The target sequence: MVIHGVILDFSLYNSKNIQMRERYFEELKKMRSIKQDMQANKTEKEKTEYLCKRIKKMFDSVFGSGTGVKICGEEDDLLVCMDAYERLVNEQMRQQKRYKGIMRNLGNLSKGTSKK

The starting binder, a 65-residue minibinder: MEEEPLRAFASLLIAYLKLPSKSEEEKKFGKRSYRLFAKAVKEYVDKDEEFREILKEVEEAYKKQ

Folding the sequences together gives this model.
């Protein structure tokens, strides 16, 4: 896939990417607390910087050092960072839905029907 | 779990929506992301009380934007 001109190997259901997939789901667990952790920041500027930093760190953890800056830029541009993360989540959801659809269709074929 | 990205996205989205003094462009992004999230969780909210509560929290944050 490509996010903001950066090519990423984000094939979650490819066996070559088992370690990347493990890092991705580990980051998702950490990100569940962002809404709480963000409250430690007092100013709007600090809150914006926190969110941008956290998103860049997630990209670095999943795809390797420097990926966050490549995708989001050096500055703490909130819209750029949020858009990049939304694209990643949407792609994962798309891959999951496609995979689930394949498994559901295989189940329907074993029942003797593939559509009504 | 296949719904893990939705939980992480909700946390980040709630944090974003609660930011004060957003620009018109930032509010438009918040609206787009809220609509995407609501659509994505639709298949889970009937079966999972957690996702019903999460969607409610995202909606409340969006309304205060």
């Amino acid at each position: 896939m490509v996010i903001h001109g950066v090519i990423l190997d984000f094939s979650l259901y490819n066996s070559k990417n088992i370690q990347m997939r493990e890092r991705y789901f580990e980051e998702l667990k950490k990100m569940r607390s962002i809404k709480q952790d963000m409250q430690a920041n007092k100013t709007e500027k600090e809150k914006t910087e926190y969110l941008c930093k956290r998103i860049k760190k997630m990209f670095d953890s999943v795809f390797g050092s420097g990926t966050g800056v490549k995708i989001c830029g050096e500055e703490d541009d909130l819209l750029v960072c949020m858009d990049a993360y939304e694209r990643l989540v949407n792609e994962q959801m798309r891959q999951q839905k496609r995979y689930k659809g394949i498994m559901r269709n295989l189940g329907n074929l074993s029942k003797g029907t593939s559509k009504k | 779990m296949e719904e893990e990205p939705l939980r992480a996205f909700a946390s980040l989205l709630i944090a974003y929506l609660k930011l004060p003094s957003k620009s018109e462009e930032e509010k438009k992004f918040g609206k787009r992301s809220y609509r995407l999230f609501a659509k994505a969780v639709k298949e889970y909210v009937d079966k999972d009380e957690e996702f019903r509560e999460i969607l409610k929290e995202v909606e409340e944050a969006y309304k205060k934007q």

The site is a helical face of the target, where hydrophobic residues such as Leu28, Leu78, Met82 and Tyr85 lie among charged ones such as Arg32, Lys35, Asp83 and Glu86. The binder meets it mainly with the first two of its three helices. Every structure and every effect on binding here comes from a computer model's assessment of the interface, and none is measured. Each trial makes one swap in the parent sequence, the best design so far.

The binder's Ser11, in helix 1, hydrogen-bonds to the target backbone at Met31, Arg32, Ile34 and Lys35. Should you prioritize S11W when choosing binders to make? No, predicted binding falls sharply. Tryptophan rests against target Lys35 but loses those hydrogen bonds, and its ring is probably too large to nestle so close to the backbone.

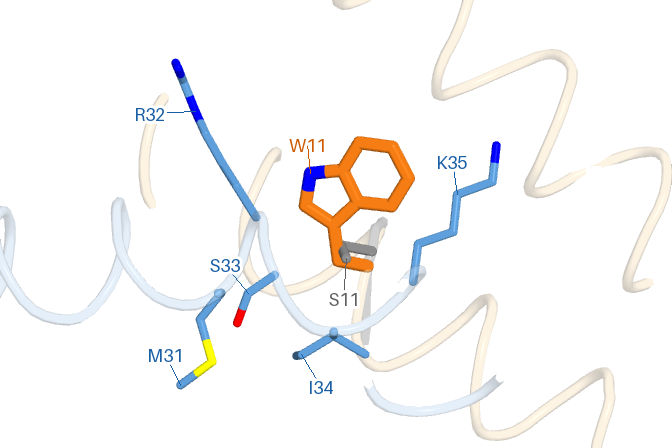
S11W is shown with target residues Met31 through Lys35, with the old side chain gray, the new one orange and the target's residues blue. Dashes in these pictures mark polar contacts in a single prediction; the text counts only contacts that most of the models share.

Met1, at the binder's tip, only grazes target Phe25. Is binding lower or higher after M1D? It is predicted to be higher, and the swap enters the parent sequence. Aspartate makes the same glancing contact, so the contacts do not explain the gain.

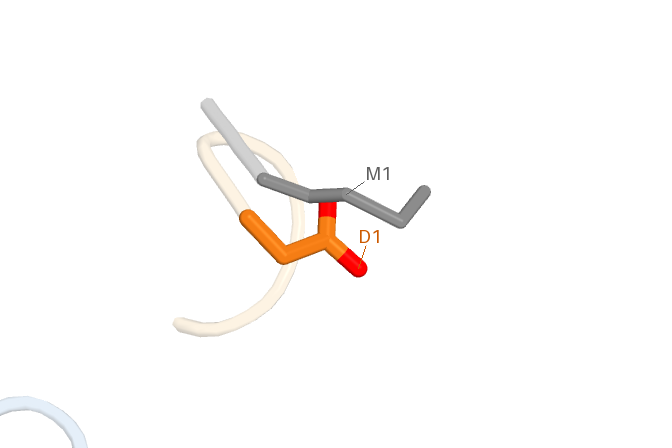
M1D is shown, with no target residue near enough to draw.

Back at the binder's Ser11 and its hydrogen bonds to the target backbone, what is the net effect of S11D? A net loss in predicted binding. Aspartate forms a salt bridge with target Arg32, but the backbone bonds disappear. Both replacements give up these bonds, which suggests that serine's small hydroxyl offers a fit that neither bulk nor charge replaces.

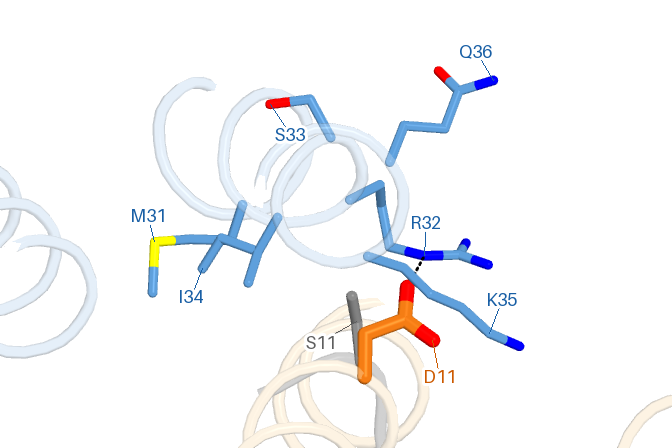
S11D is shown with target residues Met31 through Gln36.

The binder's Glu25, in helix 2, just brushes target Leu79. Does binding survive E25I intact? No, it is predicted to weaken greatly. The variant cannot be placed on the target with confidence, so there are no reliable new contacts from which to read a cause.

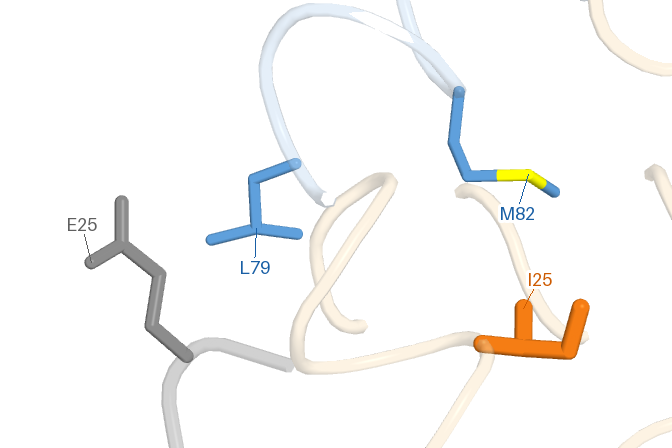
E25I is laid onto the parent's pose, beside target Leu79 and Met82.

Further along helix 2, the binder's Ser33 hydrogen-bonds to target Glu86. Does S33Y make this a weaker binder? Yes, far weaker in the prediction. Tyrosine lies against target Met82 and Glu86, but the hydrogen bond is gone. A small polar group seems to suit this spot better than a large ring.

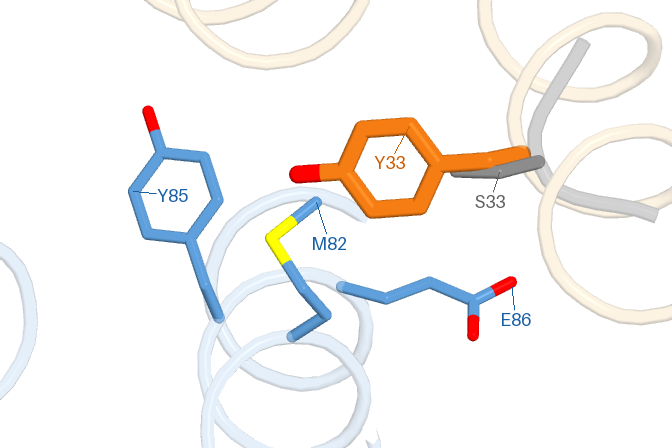
S33Y is shown with target Met82, Tyr85 and Glu86.

The binder's Ala8, in helix 1, sits against target Leu28. Does A8E deserve priority? No, computed binding drops steeply. Glutamate keeps that contact and adds a salt bridge to target Arg32, while binder Glu2 loses its bridge to target Lys100. Fitting a larger, charged group beside a hydrophobic residue may cost more than the new pairing repays.

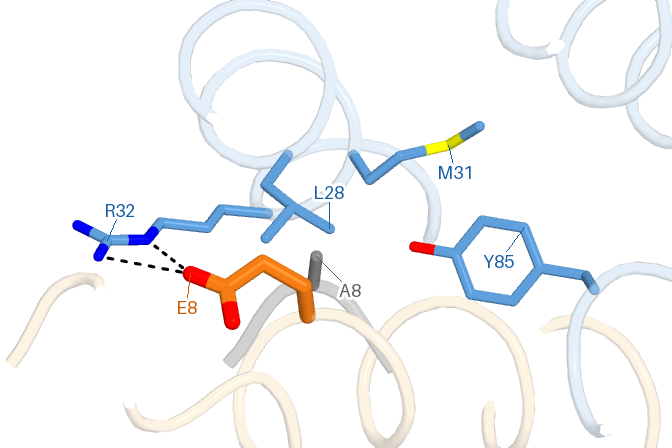
A8E is shown with target Leu28, Met31, Arg32 and Tyr85.

Also in helix 1, the binder's Tyr16 presses against target Leu78 and Met82. Is binding lower or higher after Y16L? Much lower, the model predicts. Leucine touches the same residues, so the difference may lie in how well they are covered, with a short branched chain offering less surface than an aromatic ring.

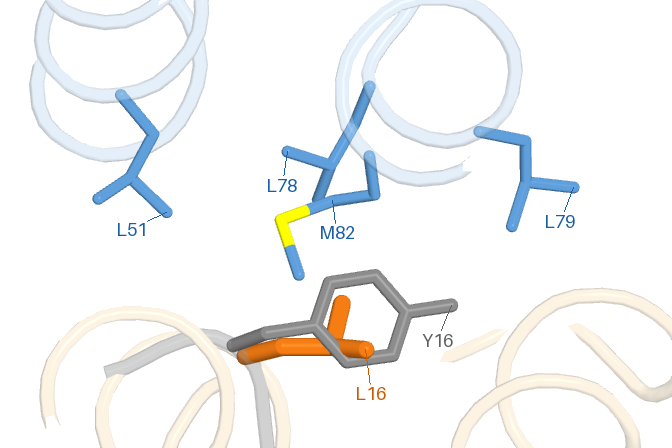
Y16L is shown with target Leu51, Leu78, Leu79 and Met82.

What is the net effect when that same tyrosine, over target Leu78 and Met82, undergoes Y16M? A predicted loss, though a smaller one than with leucine. Methionine also keeps both partners. Its longer, flexible chain may follow the surface better than leucine does, yet still fall short of the ring.

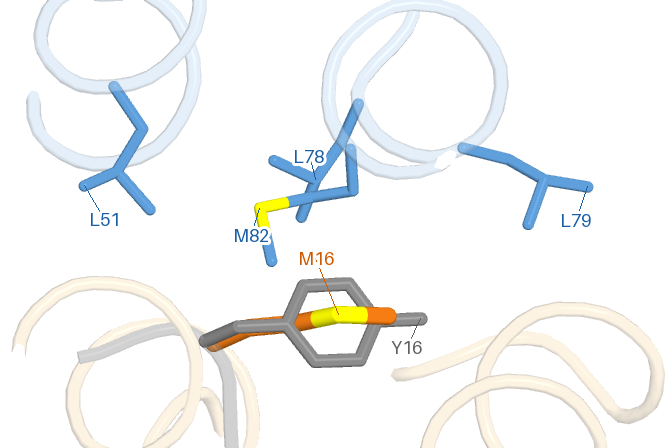
Y16M is shown with target Leu51, Leu78, Leu79 and Met82.

In the loop after helix 1, the binder's Leu19 leans on target Lys47. Does binding come through L19N intact? No, modelled binding is far weaker. Asparagine only skims target Glu44, Thr48 and Leu78, and is probably too short and polar to replace leucine's packing.

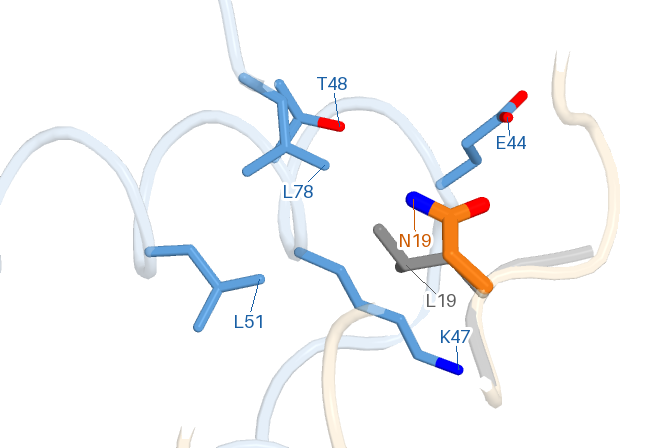
L19N is shown with target Glu44, Lys47, Thr48, Leu51 and Leu78.

From helix 3, the binder's Glu57 lies against target Lys35 and forms a salt bridge with it. Does E57Y weaken the binder? Yes, the predicted loss is large. Tyrosine finds no lasting contact with the target, and binder Ser11 loses its bond to the backbone of target Ile34. The charge pair may help hold this part of the interface in place.

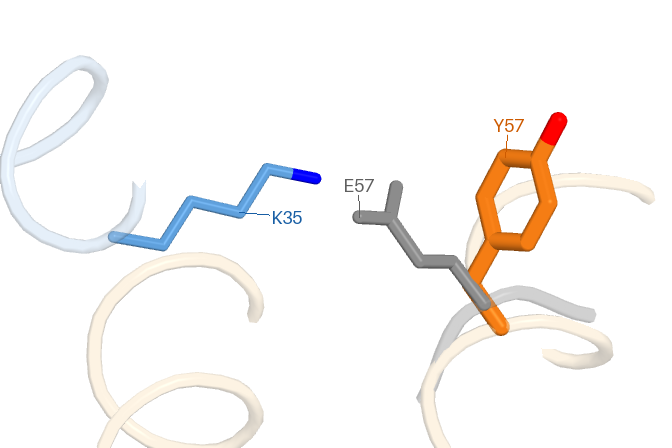
E57Y is shown with target Lys35.

Consider again the binder's Glu25 and its faint contact with target Leu79. Should you prioritize E25P? No, expected binding falls a long way, and again the model settles on no reliable placement. Proline can disturb a helix, but isoleucine fares as badly, so the loss of glutamate itself may matter, perhaps to the binder's own fold.

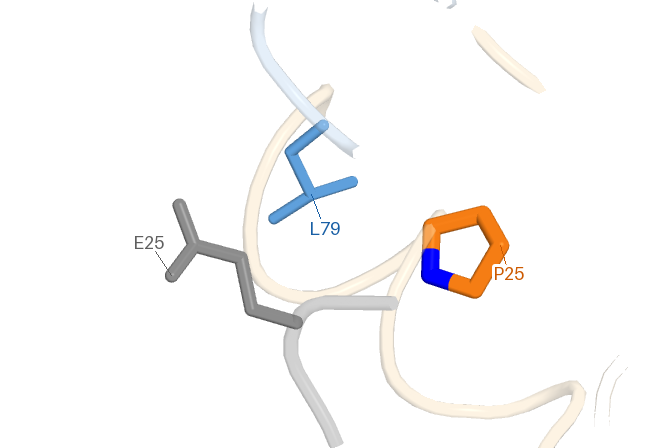
E25P is laid onto the parent's pose, beside target Leu79.

The binder's own Arg32, in helix 2, forms salt bridges with target Asp83 and Glu86. Is binding lower or higher after R32V? Lower, by prediction. Valine makes no consistent contact with the target, presumably because it has neither the reach nor the charge to engage this acidic patch.

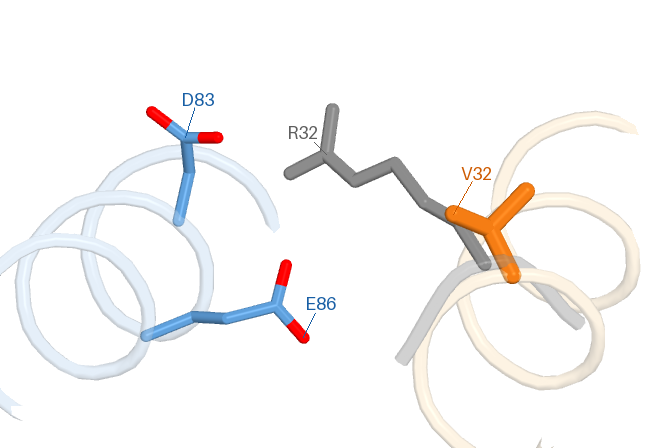
R32V is shown with target Asp83 and Glu86.

Returning to the binder's Tyr16, against target Leu78 and Met82, what is the net effect of Y16I? A large loss in computed binding. Isoleucine retains both neighbours, while binder Phe9 loses touch with target Val89. With leucine, methionine and isoleucine all falling short, hydrophobic character alone seems insufficient here.

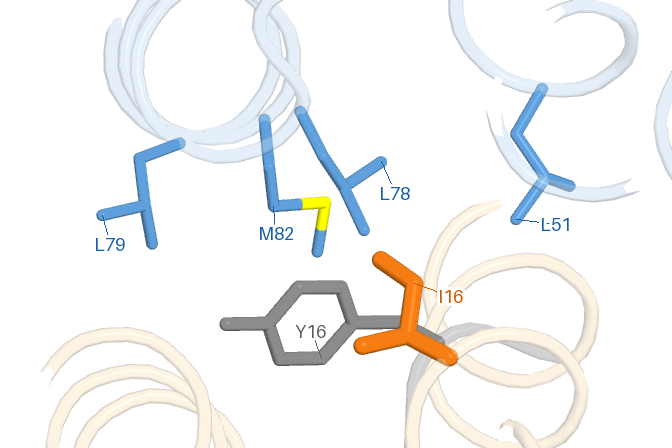
Y16I is shown with target Leu51, Leu78, Leu79 and Met82.

The binder's Phe29, in helix 2, lies across target Leu79, Met82, Asp83 and Glu86. Does binding survive F29L intact? Yes, and it is predicted to improve, so the swap joins M1D in the parent sequence. Leucine lets go of Glu86 and keeps the rest. Elsewhere, binder Phe9 now reaches target Met93, binder Ala15 meets target Leu51, and binder Leu19 meets target Leu78. The smaller side chain may let the surrounding surfaces settle closer together.

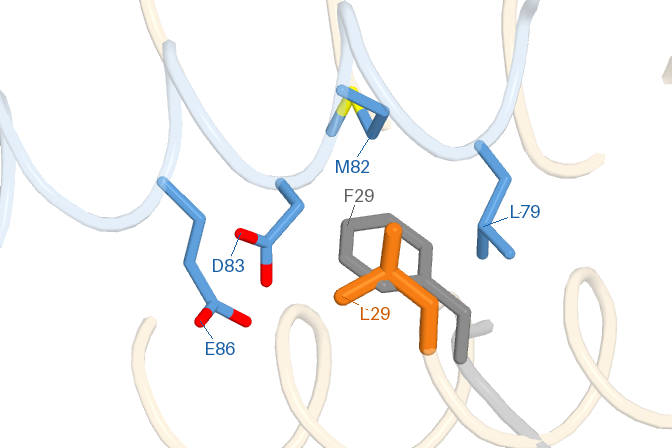
F29L is shown with target Leu79, Met82, Asp83 and Glu86.

The binder's Ser23 sits in a loop and has no regular contact with the target. Does S23T make a weaker binder? No, predicted binding is essentially unchanged, and the parent sequence keeps serine. Threonine also stays clear of the target, which likely explains why its extra methyl group matters little.

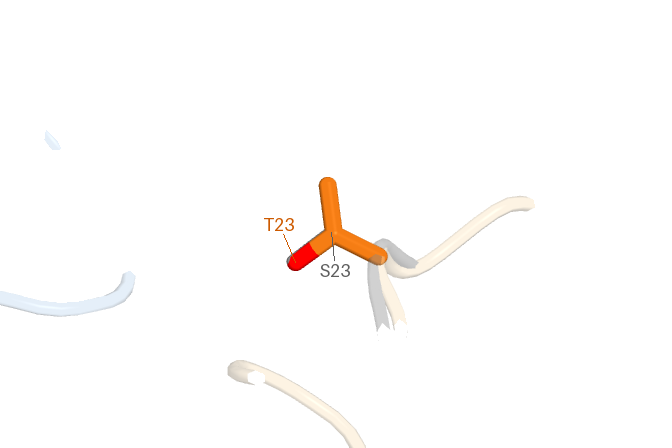
S23T is shown, with no target residue near enough to draw.

The binder's Leu19 now touches target Lys47, Leu51 and Leu78. Should L19K get priority? There is no particular reason, since modelled binding is about the same, and leucine stays. Lysine lies along target Met38, Lys47, Thr48 and Leu78, hydrogen-bonds to Thr48 and forms a salt bridge with Glu44. However, the contacts that binder Phe9 and Ala15 gained with F29L are lost, so gains and losses may cancel. Lysine's long carbon chain can probably stand in for leucine where asparagine cannot, although those two swaps are made in different parents.

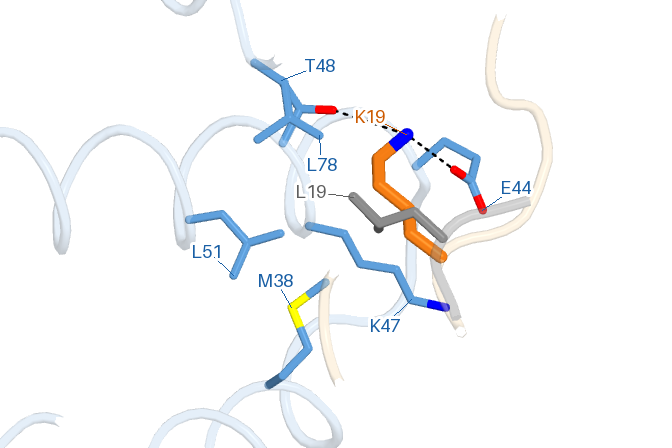
L19K is shown with target Met38, Glu44, Lys47, Thr48, Leu51 and Leu78.

The best design overall carries M1D and F29L and is predicted to bind far better than the starting binder. Its sequence is: DEEEPLRAFASLLIAYLKLPSKSEEEKKLGKRSYRLFAKAVKEYVDKDEEFREILKEVEEAYKKQ

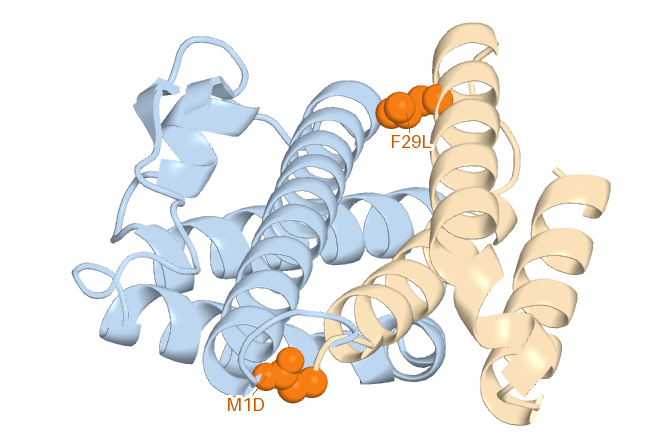
The whole final complex is shown with the target pale blue, the binder pale orange and the side chains that differ from the start as orange spheres.

So what does this target want from a binder? Along helix 1, the predictions favor a small alanine at position 8, a serine at 11 that bonds to the target backbone, and tyrosine at 16 over target Leu78 and Met82. The binder's Phe9 and Leu12 also cover hydrophobic surface, though no trial tests them. Position 19 appears to need enough carbon chain to pack, as leucine or lysine supplies. In helix 2, the predictions prefer leucine to phenylalanine at 29, with arginine at 32 and serine at 33 facing the target's acidic patch. In helix 3, they favor glutamate at 57 opposite target Lys35. They also favor the binder's Asp1 and Glu25, for reasons the contacts leave open.

The same predictions argue against large rings in place of the interface serines, aliphatic substitutes for binder Tyr16, a short polar residue at 19, and removal of the charge pairs at 32 and 57. They also discourage acids at 8 and 11, where a new salt bridge to target Arg32 does not appear to make up for the fit it displaces.